# A nanobody against an HTH merR-type domain

The target was an HTH merR-type domain-containing protein from unclassified Candidatus Dependentiae.

Target sequence: MAQWLIKEISDLTKVSVRMLHHYDKLGLLKPSVRASNNYRYYSEQDLAKLQQIIALKFFGFGLGQIKNILQKN

Starting nanobody, numbered sequentially along its chain: QVQLQESGGGLVQAGGSLRLSCAKSGRIDSITGVGWFRQAPGKEREFVAAIYLYSDSTNYADSVKGRFTILRDKGMNTAYLQMNSLEPEDTAVYYCAALVVDSGKGGWRFFWGQGTQVTVSS

This is the structural model for those sequences.
Amino acid sequence: MAQWLIKEISDLTKVSVRMLHHYDKLGLLKPSVRASNNYRYYSEQDLAKLQQIIALKFFGFGLGQIKNILQKN
Amino acid sequence: QVQLQESGGGLVQAGGSLRLSCAKSGRIDSITGVGWFRQAPGKEREFVAAIYLYSDSTNYADSVKGRFTILRDKGMNTAYLQMNSLEPEDTAVYYCAALVVDSGKGGWRFFWGQGTQVTVSS
């Protein structure tokens, strides 16, 4: 299964490392995989969620609205 | 694929109202959001309104809040933009956009309509 460190997913999605830390702090998106080396990685499901965040921001939703949207169901 | 067709544009006097429609066809069960954007001559396309279909959460550009309402029908086949208290500055080509997000596959795409002209005369 594909897994990404924060810099790798940042490069892939063009979302800055600073912004990814902000999403983590807000509880909006966290790296969900802890490997045996004790590093945390983003999963394929985390990437999907990040892509949803990017798309909803394009529609002008604020991060609080996006958090509520993605937590329903 | 998703296909979008806008309708309902036209010429209207300032202060008037118009309802735009966006008919969706193709794989519409995968659409998670619908939005309206507009582009006036010589300007960039700008966001107008959007709805996230699973929660009915809406968002509006500040310039249209209180005047425009995004709506959708029960079947998710048609979305609407109700435009009240129209002003000459609302004159633009209005585009419908559909957001398709596959959260299990990690992909997303926008699909765009061809646009419908709205002209507001003073």

All structures and binding outcomes described here were computed, and none was measured.

## Around target F58 and F59

The first step combined V34I and F110M. Binder V34, in CDR1, only grazed target F59, while F110, in CDR3, lay against target F58 and F59. In silico, the variant's affinity was on par with that of the starting design, which was kept. Both new side chains retained the old contacts, although binder N59 lost its hydrogen bond to the backbone of target F59.

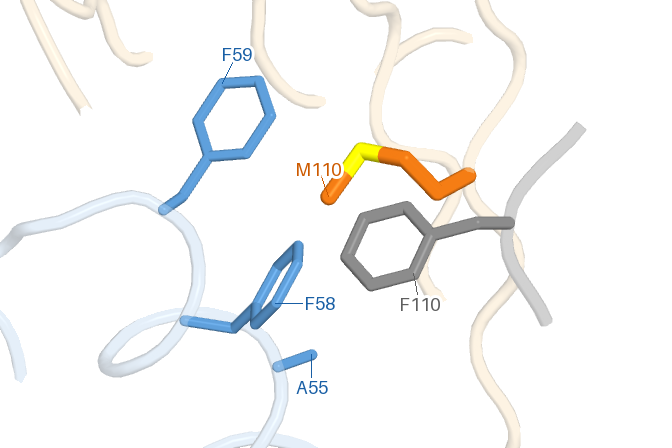
F110M beside target A55, F58 and F59, with the old side chain gray, the new one orange and target residues blue. In every panel, a dashed line is a polar contact in that particular model; the text follows the consensus of the predictions, so the two can differ.

L99I altered a CDR3 leucine that rested on target A55 and F59. Predicted affinity held steady, and the change was set aside. The variant could not be placed reliably, so its contacts were unknown.

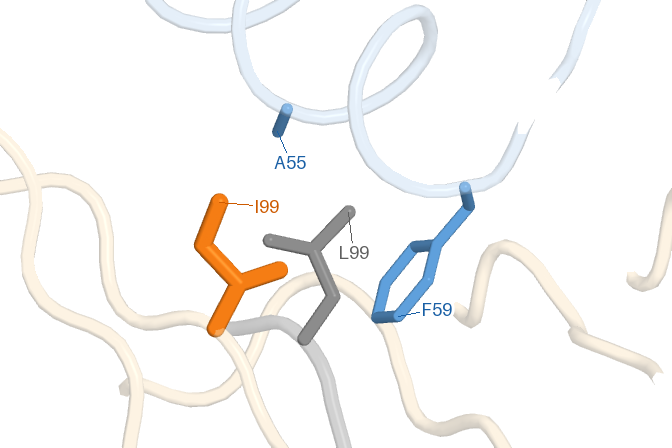
L99I with target A55 and F59.

A50V enlarged a CDR2 alanine touching target F59. Binding was expected to be comparable, and the starting design stayed. Valine also reached target G60 and F61, but the pose shifted and binder N59 lost its hydrogen bond to the backbone of target F59. Gains and losses may have cancelled.

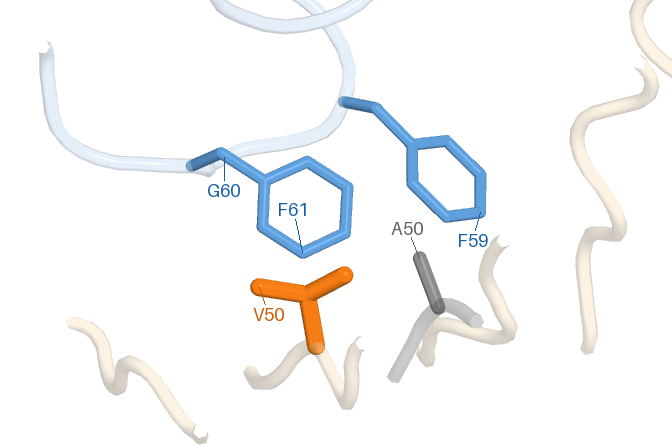
A50V with target F59, G60 and F61.

L99Y and F110W together put larger aromatics at the CDR3 positions covering target A55, F58 and F59. Computed affinity matched that of the starting design, and neither change was kept. No dependable pose emerged to show how the rings fitted.

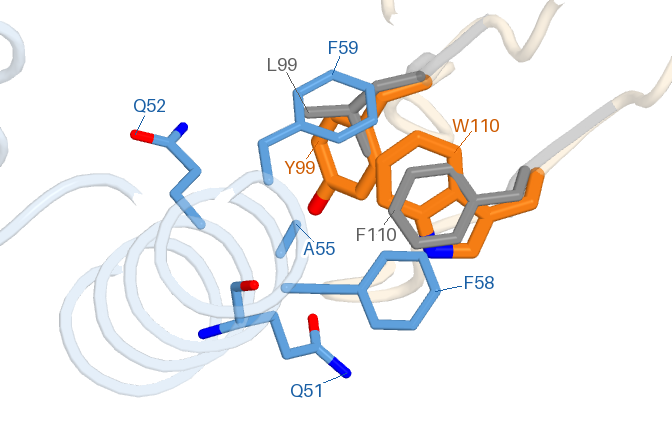
L99Y and F110W laid onto the earlier pose, near target A55, F58 and F59.

## The flanks of the interface

L99I was next paired with W108R. Binder L99 touched target A55 and F59, and W108, also in CDR3, lay across target Q51, I54 and A55. Predicted affinity rose, making this the best design so far. I99 added target F58 to its contacts, while R108 stayed against target I54 and hydrogen-bonded to the backbone of target T13. Since L99I alone had been neutral, a polar residue at 108 plausibly helped, but W108R was never tried alone.

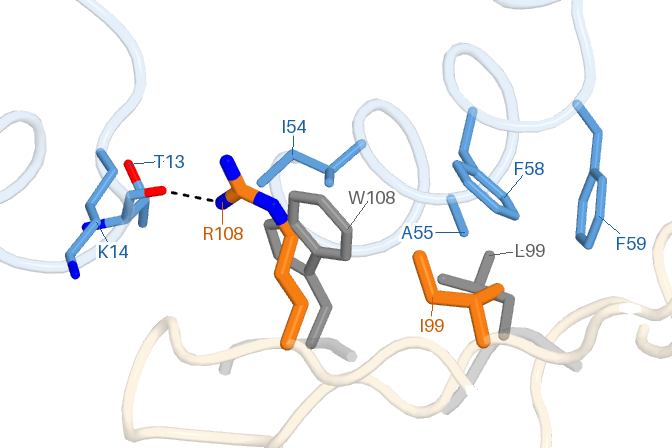
W108R and L99I near target T13, I54, A55, F58 and F59, with the old binder laid onto the new pose.

S55V replaced a CDR2 serine at the fringe of target I69. Binding was likely to be comparable to that of the best design so far, so serine stayed. Valine merely brushed target I69 and N73, perhaps too short to bury much surface.

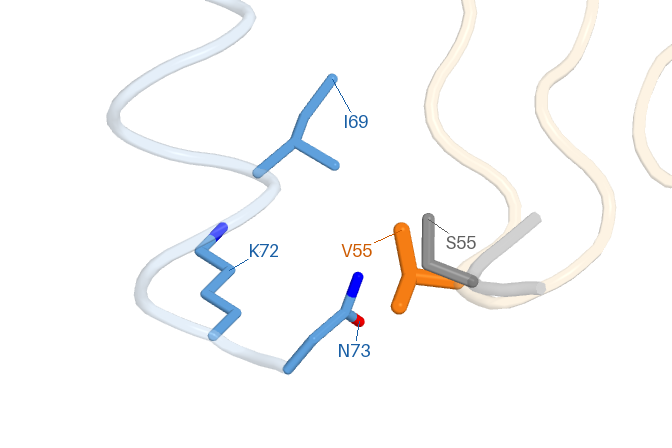
S55V with target I69, K72 and N73.

F110M was then made alone, at a ring that now touched only target F58. In silico, affinity was level with the best design so far, and the change was dropped. Methionine kept the contact, suggesting that a flexible hydrophobic chain could stand in for the ring.

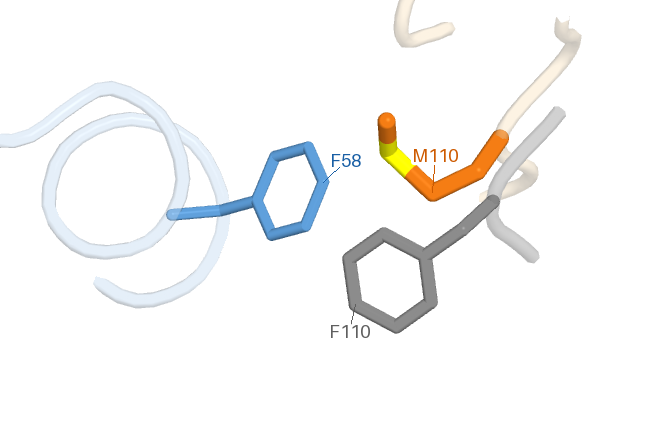
F110M with target F58.

R108N shortened the binder side chain that reached target I54 and the backbone of T13. Modelled affinity rose, and the change was carried forward. Asparagine settled against target Q51 and hydrogen-bonded to its backbone. Binder V101 gained contact with target Q52, S103 with target A48, and S57 with target F61, so the short amide may have let the loops sit closer.

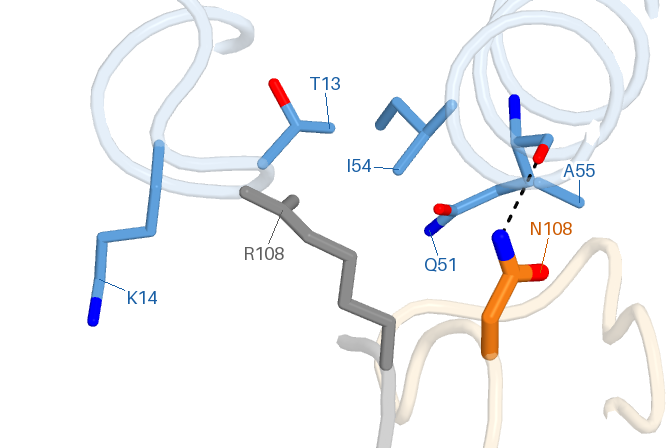
R108N with target T13, Q51, I54 and A55.

## CDR2 and CDR3 along the target's loop and helices

T58V and N59I were made together in CDR2. Binder T58 skimmed target F61, while N59 leaned on that ring and hydrogen-bonded to the backbone of target F59 and G60. Binding was predicted to be far poorer, and the pair was discarded. The pose was uncertain. Isoleucine's side chain cannot form hydrogen bonds, a likely cost, though the two changes were not separated.

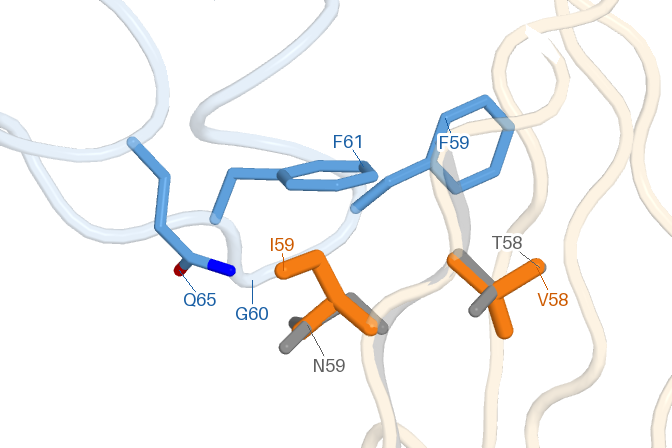
N59I and T58V laid onto the earlier pose, near target F59, G60, F61 and Q65.

The next step joined V34I, at the binder valine grazing target F59, with N108Q, at the asparagine bonded to the backbone of target Q51. In silico, affinity declined relative to the best design so far, and neither was retained. I34 still made only glancing contact. Q108 moved to target I54 without the hydrogen bond, and binder V101 and S103 lost target Q52 and A48, respectively. Binder D102 gained a backbone hydrogen bond to target Q51. The longer amide probably unsettled CDR3, although V34I may have contributed.

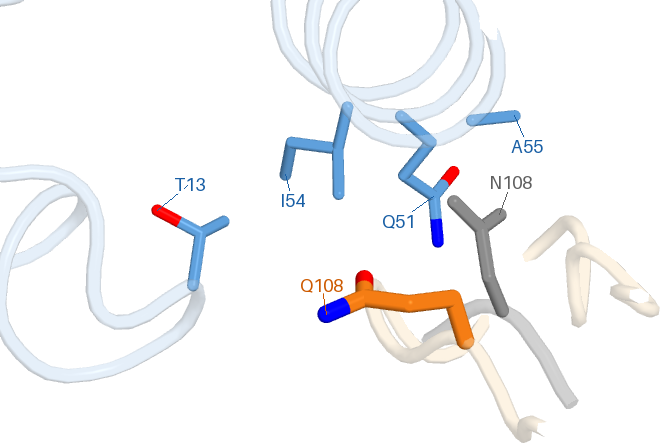
N108Q with target T13, Q51, I54 and A55.

V101A trimmed a CDR3 valine nestled against target Q51 and Q52. Predicted affinity fell, so valine stayed. Alanine made no consistent target contact, binder Y52 lost a hydrogen bond to target Q52, and binder S103 left target A48. Valine's branches seemed to support neighbouring contacts as well as their own.

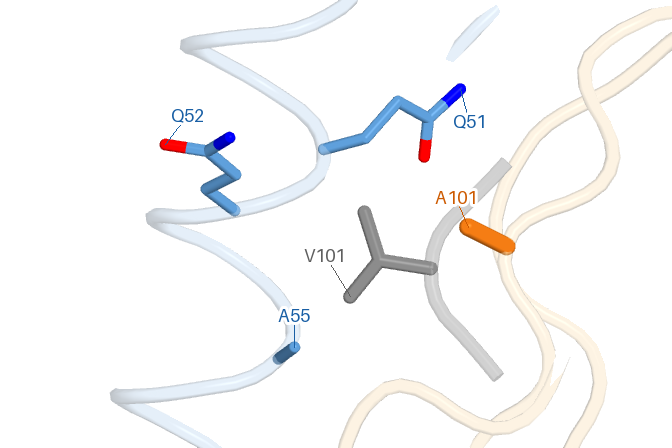
V101A with target Q51, Q52 and A55.

S55F returned to the binder serine at the edge of target I69. Binding was expected to be far better, and this became the best design so far. The ring spread over target Q52, L56, I69, L70 and N73, while binder Y52 left target I69 and gained contacts with target Q52, A55 and F59. Phenylalanine apparently filled a largely hydrophobic patch beyond the reach of serine or valine.

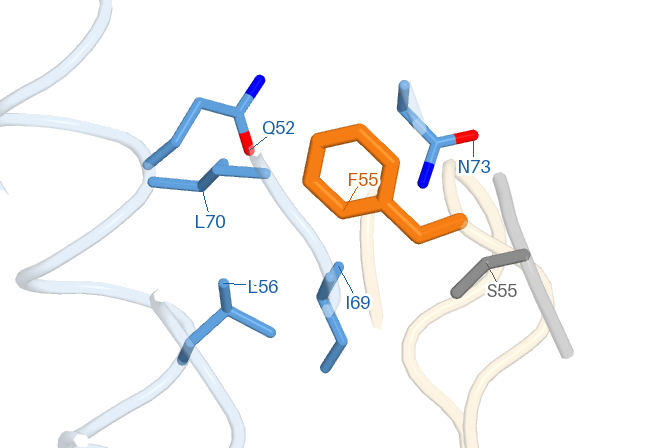
S55F with target Q52, L56, I69, L70 and N73.

F110Y added a hydroxyl to the binder ring lying on target F58. Computed affinity improved over the best design so far, and tyrosine was kept. It touched the same residue, while elsewhere binder N59 gained a hydrogen bond to target Q65. The local contacts did not explain the improvement.

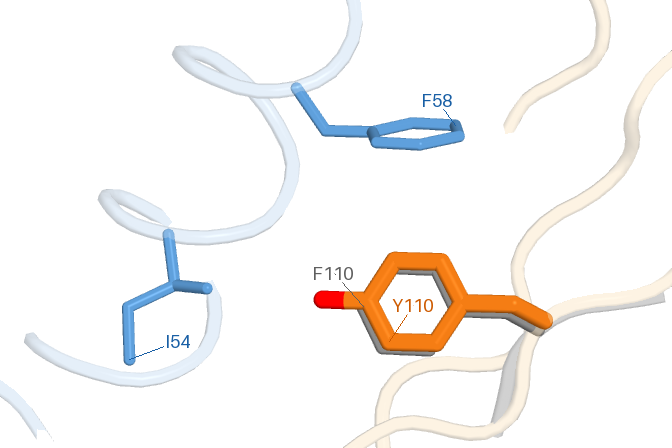
F110Y with target I54 and F58.

## The central face and its margins

Y52E replaced a CDR2 tyrosine that hydrogen-bonded to target Q52 and also covered target A55, L56, F59 and F61. Predicted affinity fell sharply, and the change was rejected. Glutamate touched only target L56 and I69, and binder F55 lost target Q52 and L56. Removing the ring and placing a charge on a mostly nonpolar surface were both probably costly.

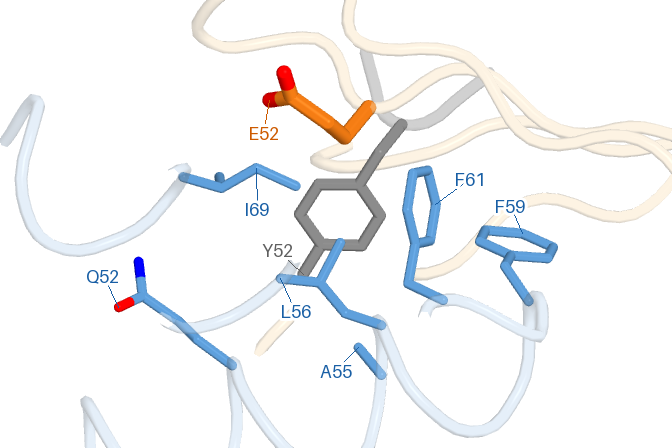
Y52E with target Q52, A55, L56, F59, F61 and I69.

G106L added a side chain at a CDR3 position that by now had no lasting target contact. Binding was likely to be comparable, and glycine stayed. Leucine did not engage the target either, presumably explaining the indifference.

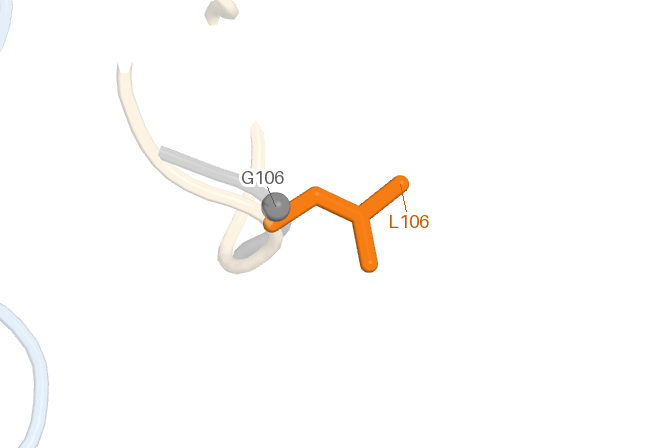
G106L, with no target residue close enough to be drawn.

T32W and G35A enlarged two CDR1 residues that lightly touched target Q52 and F59, respectively. In silico, affinity dropped far below that of the best design so far, and both were discarded. W32 pressed against target Q52, A55 and L56, and A35 against target F59. However, binder Y52 lost contacts with target Q52 and A55, and framework F37 lost target F59. The added bulk, from either change or both, seemed to displace better-fitting residues.

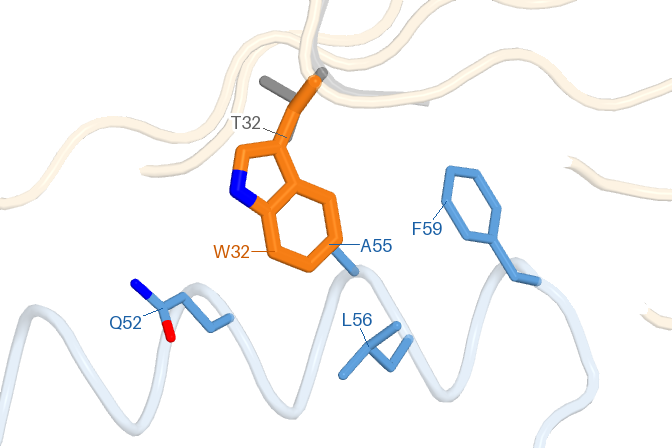
T32W with target Q52, A55, L56 and F59.

N108R restored arginine in place of the binder asparagine bonded to the backbone of target Q51. Modelled affinity held steady, so asparagine remained. Arginine touched target I54 and this time hydrogen-bonded to target Q51 instead of T13. That bond may explain why asparagine's earlier advantage did not recur in a design carrying S55F and F110Y.

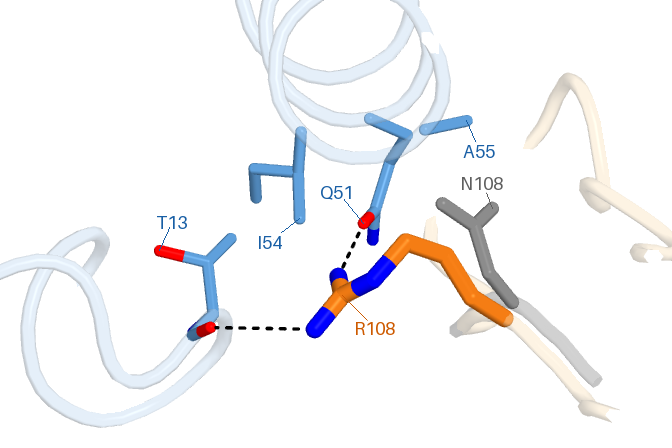
N108R with target T13, Q51, I54 and A55.

Y52L and Y110Q removed two binder tyrosines, one spanning target Q52, A55, L56, F59 and F61, the other resting on target F58. Binding was expected to be far poorer, and neither change was kept. Q110 still met target F58, but L52 retained only target L56 and F61, with no hydrogen bond. Together with Y52E, this suggested a need for tyrosine's breadth and hydroxyl at 52, although Y110Q may have shared the cost.

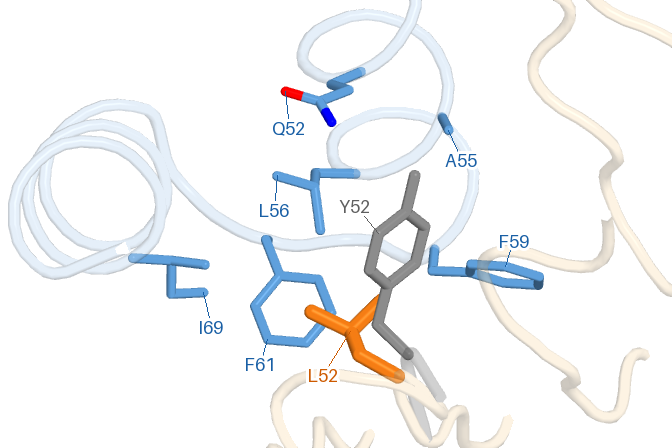
Y52L with target Q52, A55, L56, F59, F61 and I69.

N59A removed the binder amide that lay against target F61 and hydrogen-bonded to target Q65 and the backbone of target F59 and G60. Computed affinity declined steeply, and asparagine was retained. Alanine still touched target F61 but lost the hydrogen bonds, and binder Y52 lost contacts with target Q52, A55 and F61. The amide probably anchored CDR2, consistent with the result for T58V and N59I.

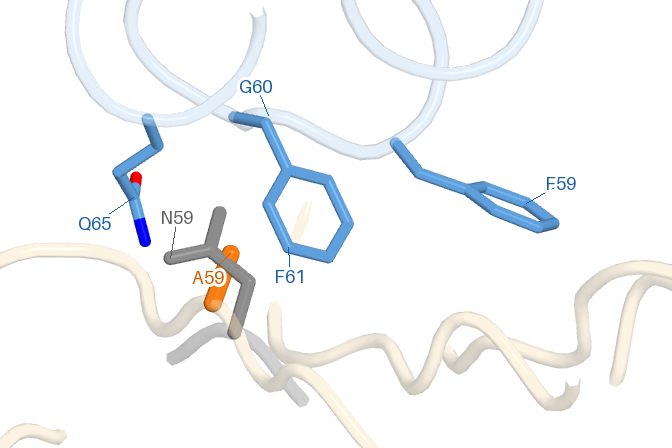
N59A with target F59, G60, F61 and Q65.

## What the target wants from a binder

The best design overall carried S55F, L99I, W108N and F110Y. It had a confidently modelled interface and was predicted to bind far better than the starting nanobody.

Final sequence: QVQLQESGGGLVQAGGSLRLSCAKSGRIDSITGVGWFRQAPGKEREFVAAIYLYFDSTNYADSVKGRFTILRDKGMNTAYLQMNSLEPEDTAVYYCAAIVVDSGKGGNRYFWGQGTQVTVSS

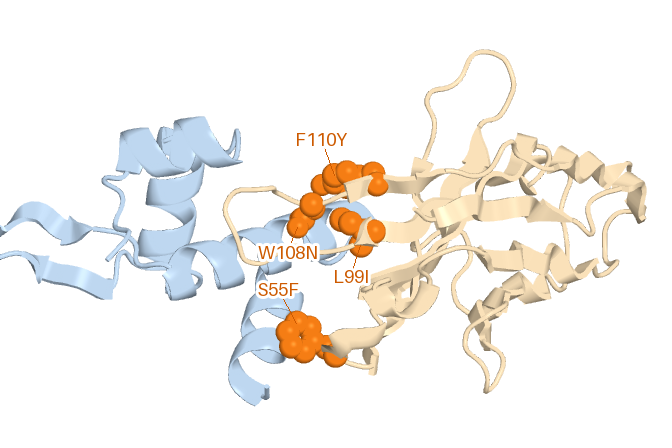
The whole final complex, with the target pale blue, the binder pale orange and side chains that differ from the start as orange spheres.

The predictions favored hydrophobic cover for target F58 and F59, supplied by binder F37, F47, A50, A97, I99, Y110 and W112. Tyrosine did best at binder position 110, while leucine and isoleucine were comparable at 99. In CDR2, they favored a large ring at 55 for the patch around target L56, I69 and L70, tyrosine at 52 to span the central face and bond to target Q52, and asparagine at 59 to satisfy the backbone of target F59 and G60.

Beside target Q51, they favored valine over alanine at binder position 101, and a residue at 108 able to hydrogen-bond to that glutamine, as asparagine and, in the later design, arginine did. They argued against replacing binder Y52 with an acidic or smaller residue, removing the amide of binder N59, or enlarging CDR1 positions 32 and 35 together. Added bulk was predicted to help most where it reached poorly covered hydrophobic surface and left the anchoring residues engaged.